# Antibody variants against a bacterial heme NO-binding domain protein

The target is a bacterial protein containing a heme NO-binding domain. The site examined here is a mostly helical surface that includes a short loop and has a strand at its edge.

Target sequence: MKGIVFTEFVSMVESQFGEDMFDDILDAVQPKSEGAYTAVGTYDHQELVDMVVELSKLCDTPVPALVHAFGLHMGKVFSEKFTSFFIEAGSTIKFLEAIDNHIHVEVRKLYPDAELPVFSFEHVESPTEHFALHYQSTRGFADLALGLIESTSAYFGETFNIDREDWVEGDIHHAIFRLTSA

Starting antibody Fv: VH: QVQLQESGPGLVKPSETLSLTCTVSGGSVSDDSYHWGWIRQPPGKGLEWIGSIFRKGYKKYNPSLKSRVTISVDTSKNQFSLKMNSMTAADTAVYYCARGPASDGAYSSGYGFRELDYWGQGTLVTVSS VL: QSALTQPPSVSGAPGQRVAISCTGSSANVGGRVSGHWYQQLPRTAPKLLIYGNNKRPSGVPDRFSGSQSGTSASLVITGLQPEDEADYFCQSLDVAYLSTVFGTGTKVTVL

A model of the two together, with the target as the first chain:
């Protein structure tokens, strides 16, 4: 897992809970990295999972909610660091349509070893306009994706009602996010 | 069986500081399996979470009250306390202390965590001149 | 900051079914409602009624059930009884501030 995920996690923890919280997480988890993350480094994703579990205990917040909050944080970071993708898309739905075809292709040019989820989508004809985004990954981080969707909609000044359905088939985690205009 | 009992003044003057204490019996305020919180209810209105205290003394506060609220623990008396500065008539409410199970870090629990399973009886605090 | 929206009141005759909605928005609560419900009988403290998806504490009758989907949750009371006349509050976690919020409350009247 790329070090920017870890450095932004540390940044979020310190800004929301203070510097002592991350020190307490390190004391409990004792990761091999010793918490010395750099954005260009590569680290075991299990270190992040272990830190989120400990944060959940220390701040008394369920793990899915913390992963969701981290998705909100990362979406804001992406809109600041990868602004061209957002400007080119022009809307939330156009951005989500472009994830696998454009955004993941460009991310793989910068980070060739990046492990990326698979996204597909459909437009559903109905009395209200619907968009459905299908998340697939060997990693169960659908709550992170929810936060990224919501942060992207905030970037464009758009509001959606989001219905979600999750399931697992073998080792693949699935989630469908159904967006309707609020 | 755990019991929670609020104590403190029933009347506070405007601009003064409210100080309430919750006494825990049948359990321990230092038990890391639980979180401890304060909630209030203005007469005829809904519930408002004030704040909570967790393991290692970590705290969360309602963002709208954070600037004037402090929650603390006295393990020797098996109590946790609320201080609220700069009281106004809008702060007139029944004040409850409550307990809930602490987060265990399990991913499978979803968002259905942090319920408040035991409540005190509540104490009315009136802010009046 | 933001409260979860509930209808101010619902009513039903004994034996009937009533449902109480609890609605947040994606902008205010991170698109989630935690599915906790509290019953408050007149002049008493709130009591935990439903937690998690649809779990009941010991002593809560199975005529109380809960569900949630996205930014919405529902409490259903089947076989309505006179002792069910109370105020009902939902609870959620505000993901943006990692803080607890309550619904506006619903008074259930048994006719």
């Amino acid at each position: 897992m790329k070090g920017i995920v870890f450095t932004e996690f540390v940044s979020m923890v310190e800004s929301q809970f203070g510097e002592d919280m991350f020190d307490d997480i390190l004391d409990a988890v004792q990761p091999k990295s010793e918490g010395a993350y750099t954005a260009v480094g590569t680290y075991d994703h299990q270190e992040l999972v272990d830190m989120v579990v400990e944060l959940s205990k220390l701040c008394d917040t369920p793990v899915p909610a913390l992963v969701h909050a981290f998705g909100l944080h990362m979406g804001k970071v992406f809109s600041e660091k990868f602004t061209s993708f957002f400007i080119e898309a022009g809307s939330t739905i156009k951005f989500l349509e472009a994830i696998d075809n454009h955004i993941h292709v460009e991310v793989r040019k910068l980070y060739p070893d990046a492990e990326l989820p698979v996204f597909s989508f459909e437009h559903v004809e109905s009395p209200t306009e619907h968009f459905a985004l299908h998340y697939q990954s060997t990693r169960g981080f659908a709550d992170l994706a929810l936060g990224l969707i919501e942060s992207t909609s905030a970037y464009f000044g758009e509001t959606f009602n989001i219905d979600r359905e999750d399931w697992v088939e073998g080792d693949i985690h699935h989630a469908i996010f159904r967006l309707t205009s609020a | 069986q755990v019991q929670l009992q609020e104590s403190g003044p029933g009347l506070v003057k405007p601009s003064e500081t409210l100080s309430l204490t919750c006494t825990v019996s049948g359990g321990s305020v230092s038990d890391d399996s639980y979180h401890w919180g304060w909630i209030r209810q203005p007469p005829g209105k809904g519930l408002e979470w004030i704040g909570s205290i967790f393991r290692k003394g970590y705290k969360k506060y309602n963002p709208s009250l954070k600037s004037r609220v402090t929650i603390s623990v006295d393990t020797s008396k098996n109590q946790f306390s609320l201080k609220m500065n700069s009281m106004t008539a809008a702060d007139t409410a029944v004040y409850y202390c409550a307990r809930g199970p602490a987060s265990d870090g399990a991913y499978s629990s979803g968002y259905g965590f942090r319920e408040l399973d035991y409540w005190g009886q509540g104490t009315l605090v009136t802010v009046s001149s | 900051q933001s409260a979860l929206t509930q209808p101010p009141s619902v009513s039903g005759a004994p034996g009937q079914r009533v449902a109480i909605s609890c609605t947040g928005s994606s902008a205010n609560v991170g698109g989630r409602v935690s599915g906790h419900w509290y019953q408050q009988l007149p002049r008493t403290a709130p009591k935990l009624l439903i937690y998690g998806n649809n779990k009941r504490p010991s002593g809560v009758p199975d005529r109380f059930s809960g569900s949630q989907s996205g930014t919405s949750a529902s409490l259903v009371i089947t076989g309505l009884q006179p002792e069910d006349e109370a105020d009902y509050f939902c609870q959620s976690l505000d993901v943006a501030y990692l803080s607890t919020v309550f619904g506006t409350g619903t008074k259930v009247t048994v006719l």

Numbering runs sequentially along each chain, with no antibody numbering scheme. All structures and binding effects were predicted, not measured, and they may be mistaken. Each design was built on the best one so far, the incumbent, and compared with it.

## Design 1: light-chain L93V

Light-chain Leu93, in CDR-L3, only grazed the target's Thr61 and Ala65. With L93V, predicted affinity was essentially unchanged, and the starting antibody remained the incumbent. The shorter valine made no lasting contact, which suggested that the leucine's light touch had been worth little.

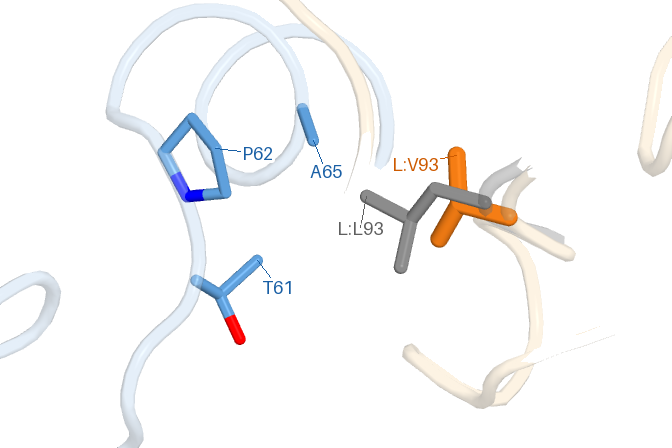
Light-chain L93V near the target's Thr61, Pro62 and Ala65, with the old side chain in gray, the new one in orange and target residues in blue. The close-ups each come from a single predicted structure, whose polar contacts are dashed; the description keeps to bonds found in a majority of the models.

## Design 2: heavy-chain F54L and Y107W

Heavy-chain Phe54, in CDR-H2, lay against the target's Cys59 and Asp60. Heavy-chain Tyr107, in CDR-H3, rested on the target's Val63 and Pro64 and hydrogen-bonded to its Asp143. Together, F54L and Y107W increased predicted affinity, and both were carried forward.

The leucine kept the phenylalanine's partners. The tryptophan gave up the hydrogen bond and settled against the target's Val63, Val67 and Phe141. Covering that nonpolar patch with a larger ring may have helped, but neither swap was tried alone.

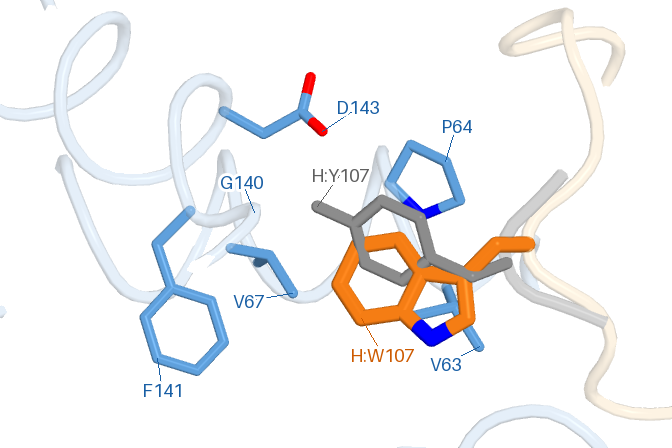
Heavy-chain Y107W among the target's Val63, Pro64, Val67, Phe141 and Asp143.

## Design 3: heavy-chain L54E and Y58F

Heavy-chain Leu54 covered the target's Cys59 and Asp60. Heavy-chain Tyr58, also in CDR-H2, lay along the target's Met21 and Asp24, hydrogen-bonding to Asp24 and the Asp20 backbone. Computed binding fell sharply with L54E and Y58F, and the pair was dropped.

The complex could not be modelled reliably, so the new contacts were unknown. Glutamate would bring a negative charge near the target's Asp60, while phenylalanine lacks tyrosine's hydrogen-bonding hydroxyl. Either or both could have been responsible.

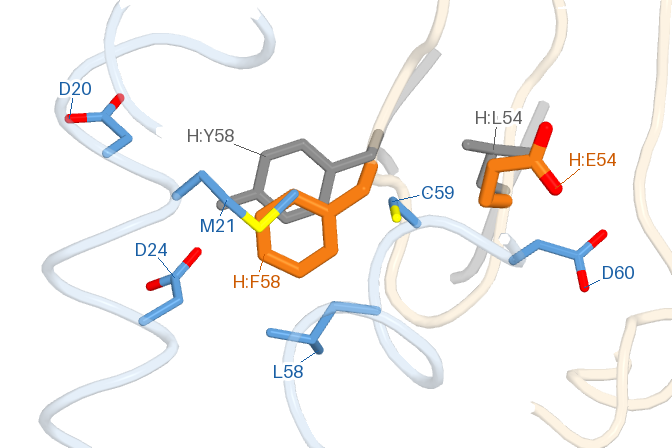
Heavy-chain L54E and Y58F with the target's Asp20, Met21, Asp24, Leu58, Cys59 and Asp60.

## Design 4: light-chain V95A

Light-chain Val95, in CDR-L3, sat against the target's His68 and Ala69. Trimming it with V95A left computed binding about level, so the incumbent stood. Alanine still reached the target's His68, though no longer Ala69. A small nonpolar group seemed to be enough here.

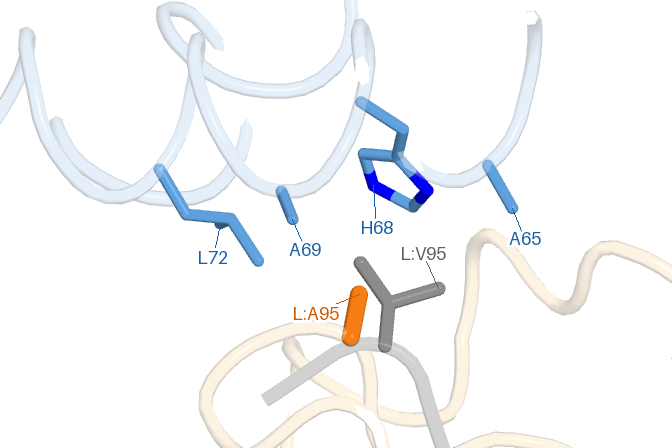
Light-chain V95A beside the target's Ala65, His68, Ala69 and Leu72.

## Design 5: heavy-chain S108Y

Heavy-chain Ser108, in CDR-H3, brushed the target's Pro64. S108Y made no appreciable difference to predicted affinity and was not kept. The tyrosine merely skimmed the target's His173, so its extra bulk apparently found little surface to cover.

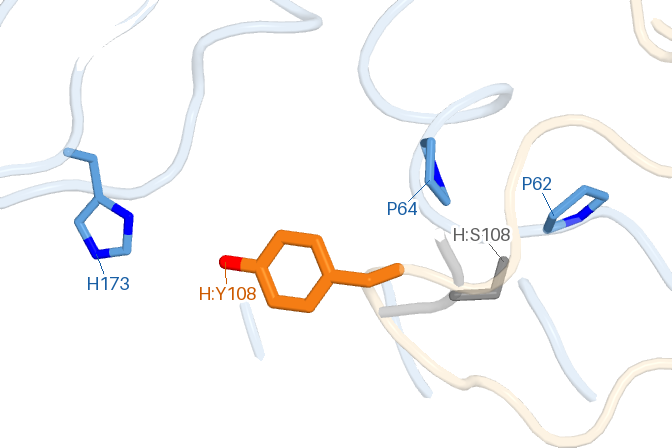
Heavy-chain S108Y with the target's Pro62, Pro64 and His173.

## Design 6: light-chain G31T

Light-chain Gly31, in CDR-L1, made only glancing contact with the target's Leu146. After G31T, computed binding held roughly steady, and the incumbent was retained. The threonine found no consistent partner, as might be expected at the fringe of the site.

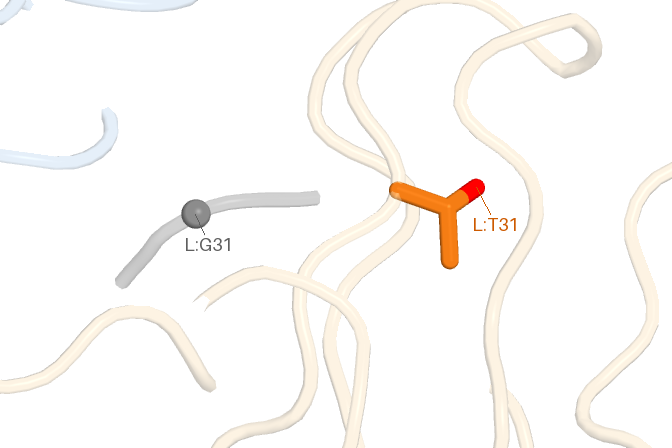
Light-chain G31T, with the old binder laid onto the new pose and no target residue close enough to draw.

## Design 7: heavy-chain Y111E and light-chain L98P

Heavy-chain Tyr111, in CDR-H3, lay across the target's Pro64, Ala65 and His68, hydrogen-bonding to His68 and the Pro64 backbone. Light-chain Leu98, in CDR-L3, nestled among the target's Phe17, Leu66 and Ala69. Predicted affinity decreased when Y111E and L98P were combined, and neither was adopted.

The glutamate only grazed the target's Pro62, and the proline its Thr61. Light-chain Val95 also slipped off the target's Ala69. Losing so much nonpolar packing probably explained the decline, though the cost could not be divided between the swaps.

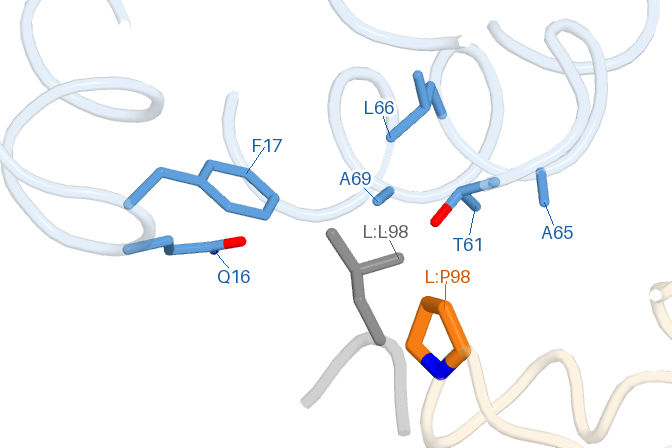
Light-chain L98P near the target's Gln16, Phe17, Thr61, Ala65, Leu66 and Ala69.

## Design 8: heavy-chain Y58H

Heavy-chain Tyr58 still rested on the target's Met21 and Asp24, with hydrogen bonds to Asp24 and the Asp20 backbone. Computed binding went up with Y58H, which became the incumbent.

The histidine kept a hydrogen bond to the target's Asp24 and fitted against its Asp20 and Met21. Elsewhere, heavy-chain Arg55, Lys60 and Arg114 gained hydrogen bonds to the target backbone at Leu58, Gln16 and Asp60, respectively. The smaller ring may have let the heavy chain seat better while still supplying a donor to the acidic helix.

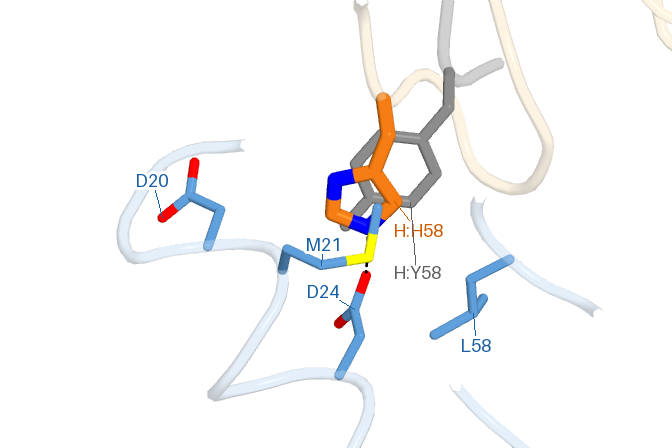
Heavy-chain Y58H beside the target's Asp20, Met21, Asp24 and Leu58.

## Design 9: light-chain S26R

Light-chain Ser26, in CDR-L1, had no stable contact with the target in the incumbent. S26R increased predicted affinity and was carried forward.

The arginine hydrogen-bonded to the backbone of the target's Ile162, in the edge strand. CDR-H3 contacts shifted too: heavy-chain Ala106 paired backbones with the target's Val63, and heavy-chain Phe113 settled on its Asp60 and Thr61, while heavy-chain Ser103 let go of its Ser56. The long side chain plausibly added an anchor beyond serine's reach, although the distant rearrangement may also have contributed.

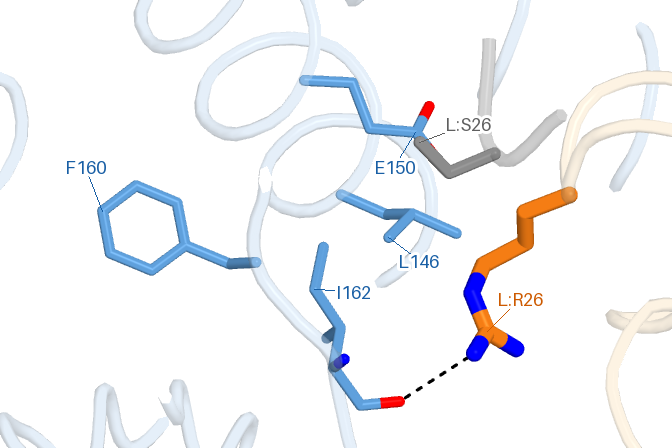
Light-chain S26R near the target's Leu146, Glu150, Phe160 and Ile162.

## Design 10: heavy-chain K60S and F113Y

Heavy-chain Lys60, in CDR-H2, hydrogen-bonded to the side chain and backbone of the target's Gln16 and leaned on its Phe17. Heavy-chain Phe113 covered the target loop from Asp60 to Pro62. With K60S and F113Y, computed binding went down, and the incumbent stayed.

The tyrosine covered the same loop, but the serine lost touch with the target. The backbone bond between heavy-chain Ala106 and the target's Val63 also disappeared. Losing the lysine's reach was the more visible explanation, but the added hydroxyl on the ring could not be ruled out.

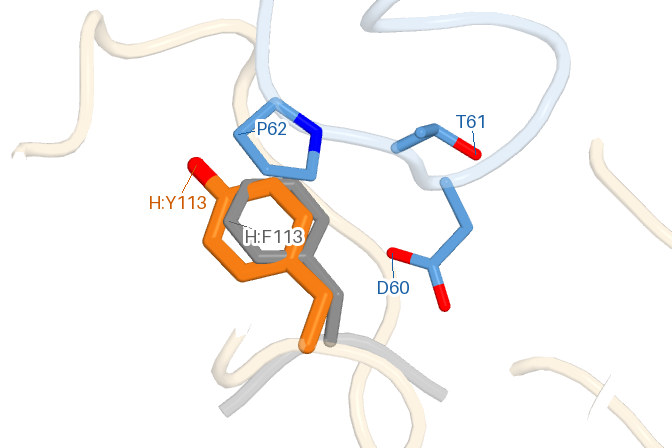
Heavy-chain F113Y against the target's Asp60, Thr61 and Pro62.

## Design 11: heavy-chain L54V

Heavy-chain Leu54 now rested on the target's Cys59 alone. L54V brought a large decrease in predicted affinity and was discarded.

Valine touched the target's Cys59 and Asp60, so its own contacts did not explain the drop. Nearby, heavy-chain Lys60 traded its hydrogen bonds with the target's Gln16 for a bond to the Cys59 backbone, and heavy-chain His35 bonded to the target's Asp60. Valine is shorter than leucine or phenylalanine and branches closer to the backbone, which may have changed how CDR-H2 sat.

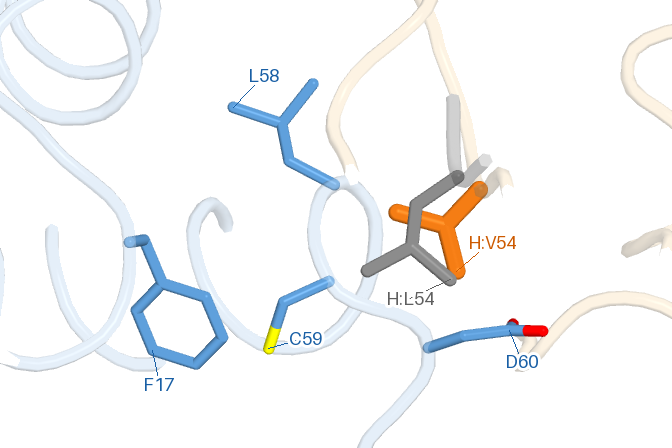
Heavy-chain L54V with the target's Phe17, Leu58, Cys59 and Asp60.

## Design 12: heavy-chain K59R

Heavy-chain Lys59, in CDR-H2, just brushed the target's Phe17. Computed binding went down with K59R, so the lysine stayed.

The arginine made no persistent contact. Farther away, heavy-chain Trp107 left the target's Val53, heavy-chain Arg114 lost its backbone bond to the target's Asp60, and light-chain Arg32 came off the target's Pro64. The cost seemed indirect, and the local contacts did not show why it arose.

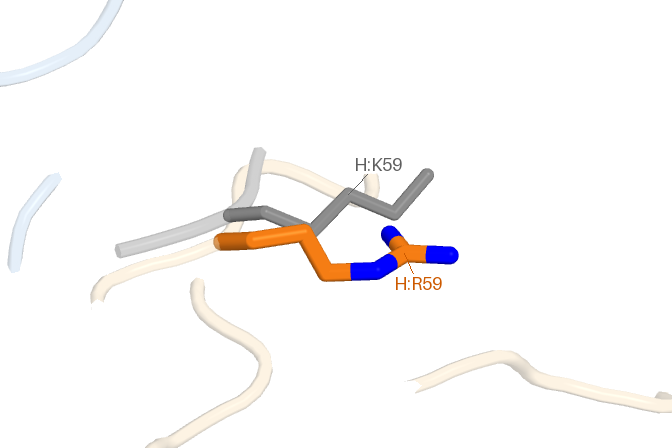
Heavy-chain K59R, with no target residue close enough to draw.

## Design 13: heavy-chain R55F

Heavy-chain Arg55, in CDR-H2, lay against the target's Leu58, and their backbones were hydrogen-bonded. Predicted affinity decreased steeply with R55F, leaving the incumbent in place.

Phenylalanine still touched the target's Leu58, but the backbone bond was gone. Heavy-chain Ala106 lost its hold on the target's Val63, and heavy-chain Phe113 on its Asp60 and Thr61. New bonds from heavy-chain His35 and Ser103 did not make up for this. A rigid ring may have fitted less well than a flexible side chain, and the positive charge may have suited this generally acidic target.

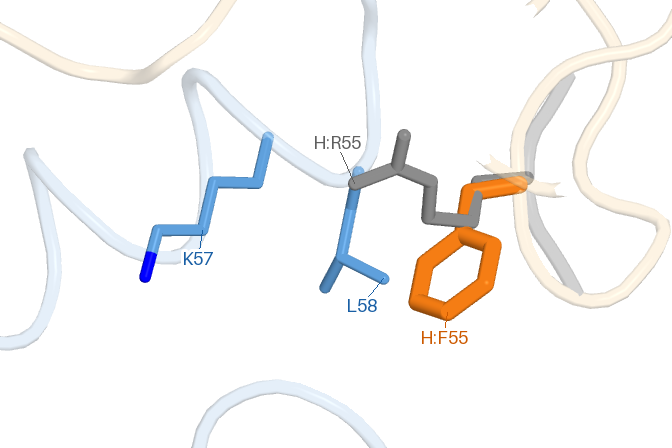
Heavy-chain R55F beside the target's Lys57 and Leu58.

## Design 14: light-chain V95Q

Light-chain Val95 remained against the target's His68 and Ala69. V95Q sent computed binding far down and was not retained.

The glutamine hydrogen-bonded to the target's His68 and Ala65 backbone. However, heavy-chain Arg55 lost its backbone bond to the target's Leu58, and heavy-chain Lys60 its bonds to the target's Gln16. Since alanine had been tolerated in an earlier incumbent, the longer, polar side chain probably crowded this spot and shifted the antibody.

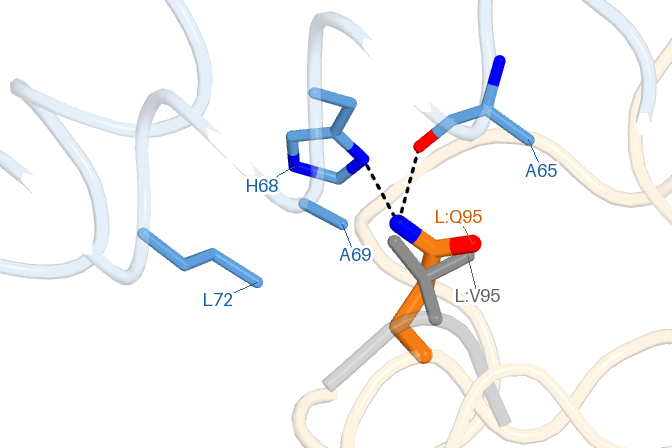
Light-chain V95Q beside the target's Ala65, His68, Ala69 and Leu72.

## Design 15: light-chain A27G and L98A

Light-chain Ala27, in CDR-L1, lightly touched the target's His68, while light-chain Leu98 filled the space among its Gln16, Phe17, Leu66 and Ala69. A27G with L98A greatly decreased predicted affinity, and both were dropped.

The glycine had no regular contact, and the new alanine only skimmed the target's Phe17. Heavy-chain Ala106 and light-chain Arg32 also parted from the target's Val63 and Pro64, respectively. Emptying the leucine's pocket was a plausible cause, consistent with design 7, but neither design changed that position alone.

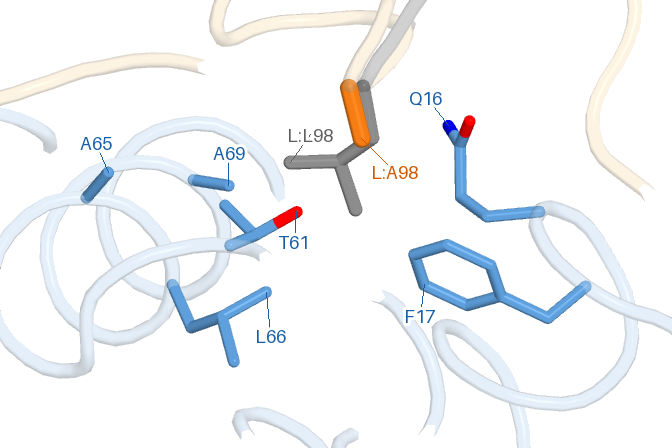
Light-chain L98A near the target's Gln16, Phe17, Thr61, Ala65, Leu66 and Ala69.

## The final design

Design 9 was the best overall, with predicted affinity far above the starting antibody's and a confidently modelled interface. It carried heavy-chain F54L, Y58H and Y107W and light-chain S26R.

Final sequence: VH: QVQLQESGPGLVKPSETLSLTCTVSGGSVSDDSYHWGWIRQPPGKGLEWIGSILRKGHKKYNPSLKSRVTISVDTSKNQFSLKMNSMTAADTAVYYCARGPASDGAWSSGYGFRELDYWGQGTLVTVSS VL: QSALTQPPSVSGAPGQRVAISCTGSRANVGGRVSGHWYQQLPRTAPKLLIYGNNKRPSGVPDRFSGSQSGTSASLVITGLQPEDEADYFCQSLDVAYLSTVFGTGTKVTVL

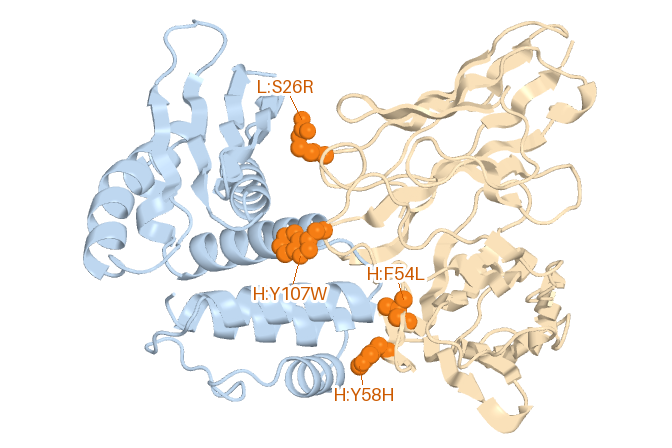
The final complex, with the target in pale blue, the binder in pale orange and the side chains that differ from the start as orange spheres.

## What the target wants from a binder

The predictions favored a close fit around the target's Leu58 to Val63, supported by backbone hydrogen bonds from heavy-chain Arg55, Ala106 and Arg114. They favored heavy-chain Leu54 against the target's Cys59 and heavy-chain Phe113 over the adjoining loop. Sizeable hydrophobic side chains appeared to suit heavy-chain 107, beside the target's Val53 and Val63, and light-chain 98, beside its Phe17, Leu66 and Ala69, although both readings rested on paired swaps. Light-chain 95 was best kept small and nonpolar.

Around the edges, the predictions favored hydrogen-bond donors of suitable length: heavy-chain His58 for the target's Asp24, light-chain Arg26 for its Ile162 backbone and, less certainly, heavy-chain Lys60 for its Gln16. The swaps tried at light-chain 31 and 93 and heavy-chain 108 offered nothing.

The predictions argued against valine at heavy-chain 54, phenylalanine at heavy-chain 55, arginine at heavy-chain 59 and glutamine at light-chain 95, and cast doubt on placing an acid near the target's Asp60. Even conservative swaps could lower computed binding, and new hydrogen bonds were no assurance of a gain when established ones elsewhere were lost.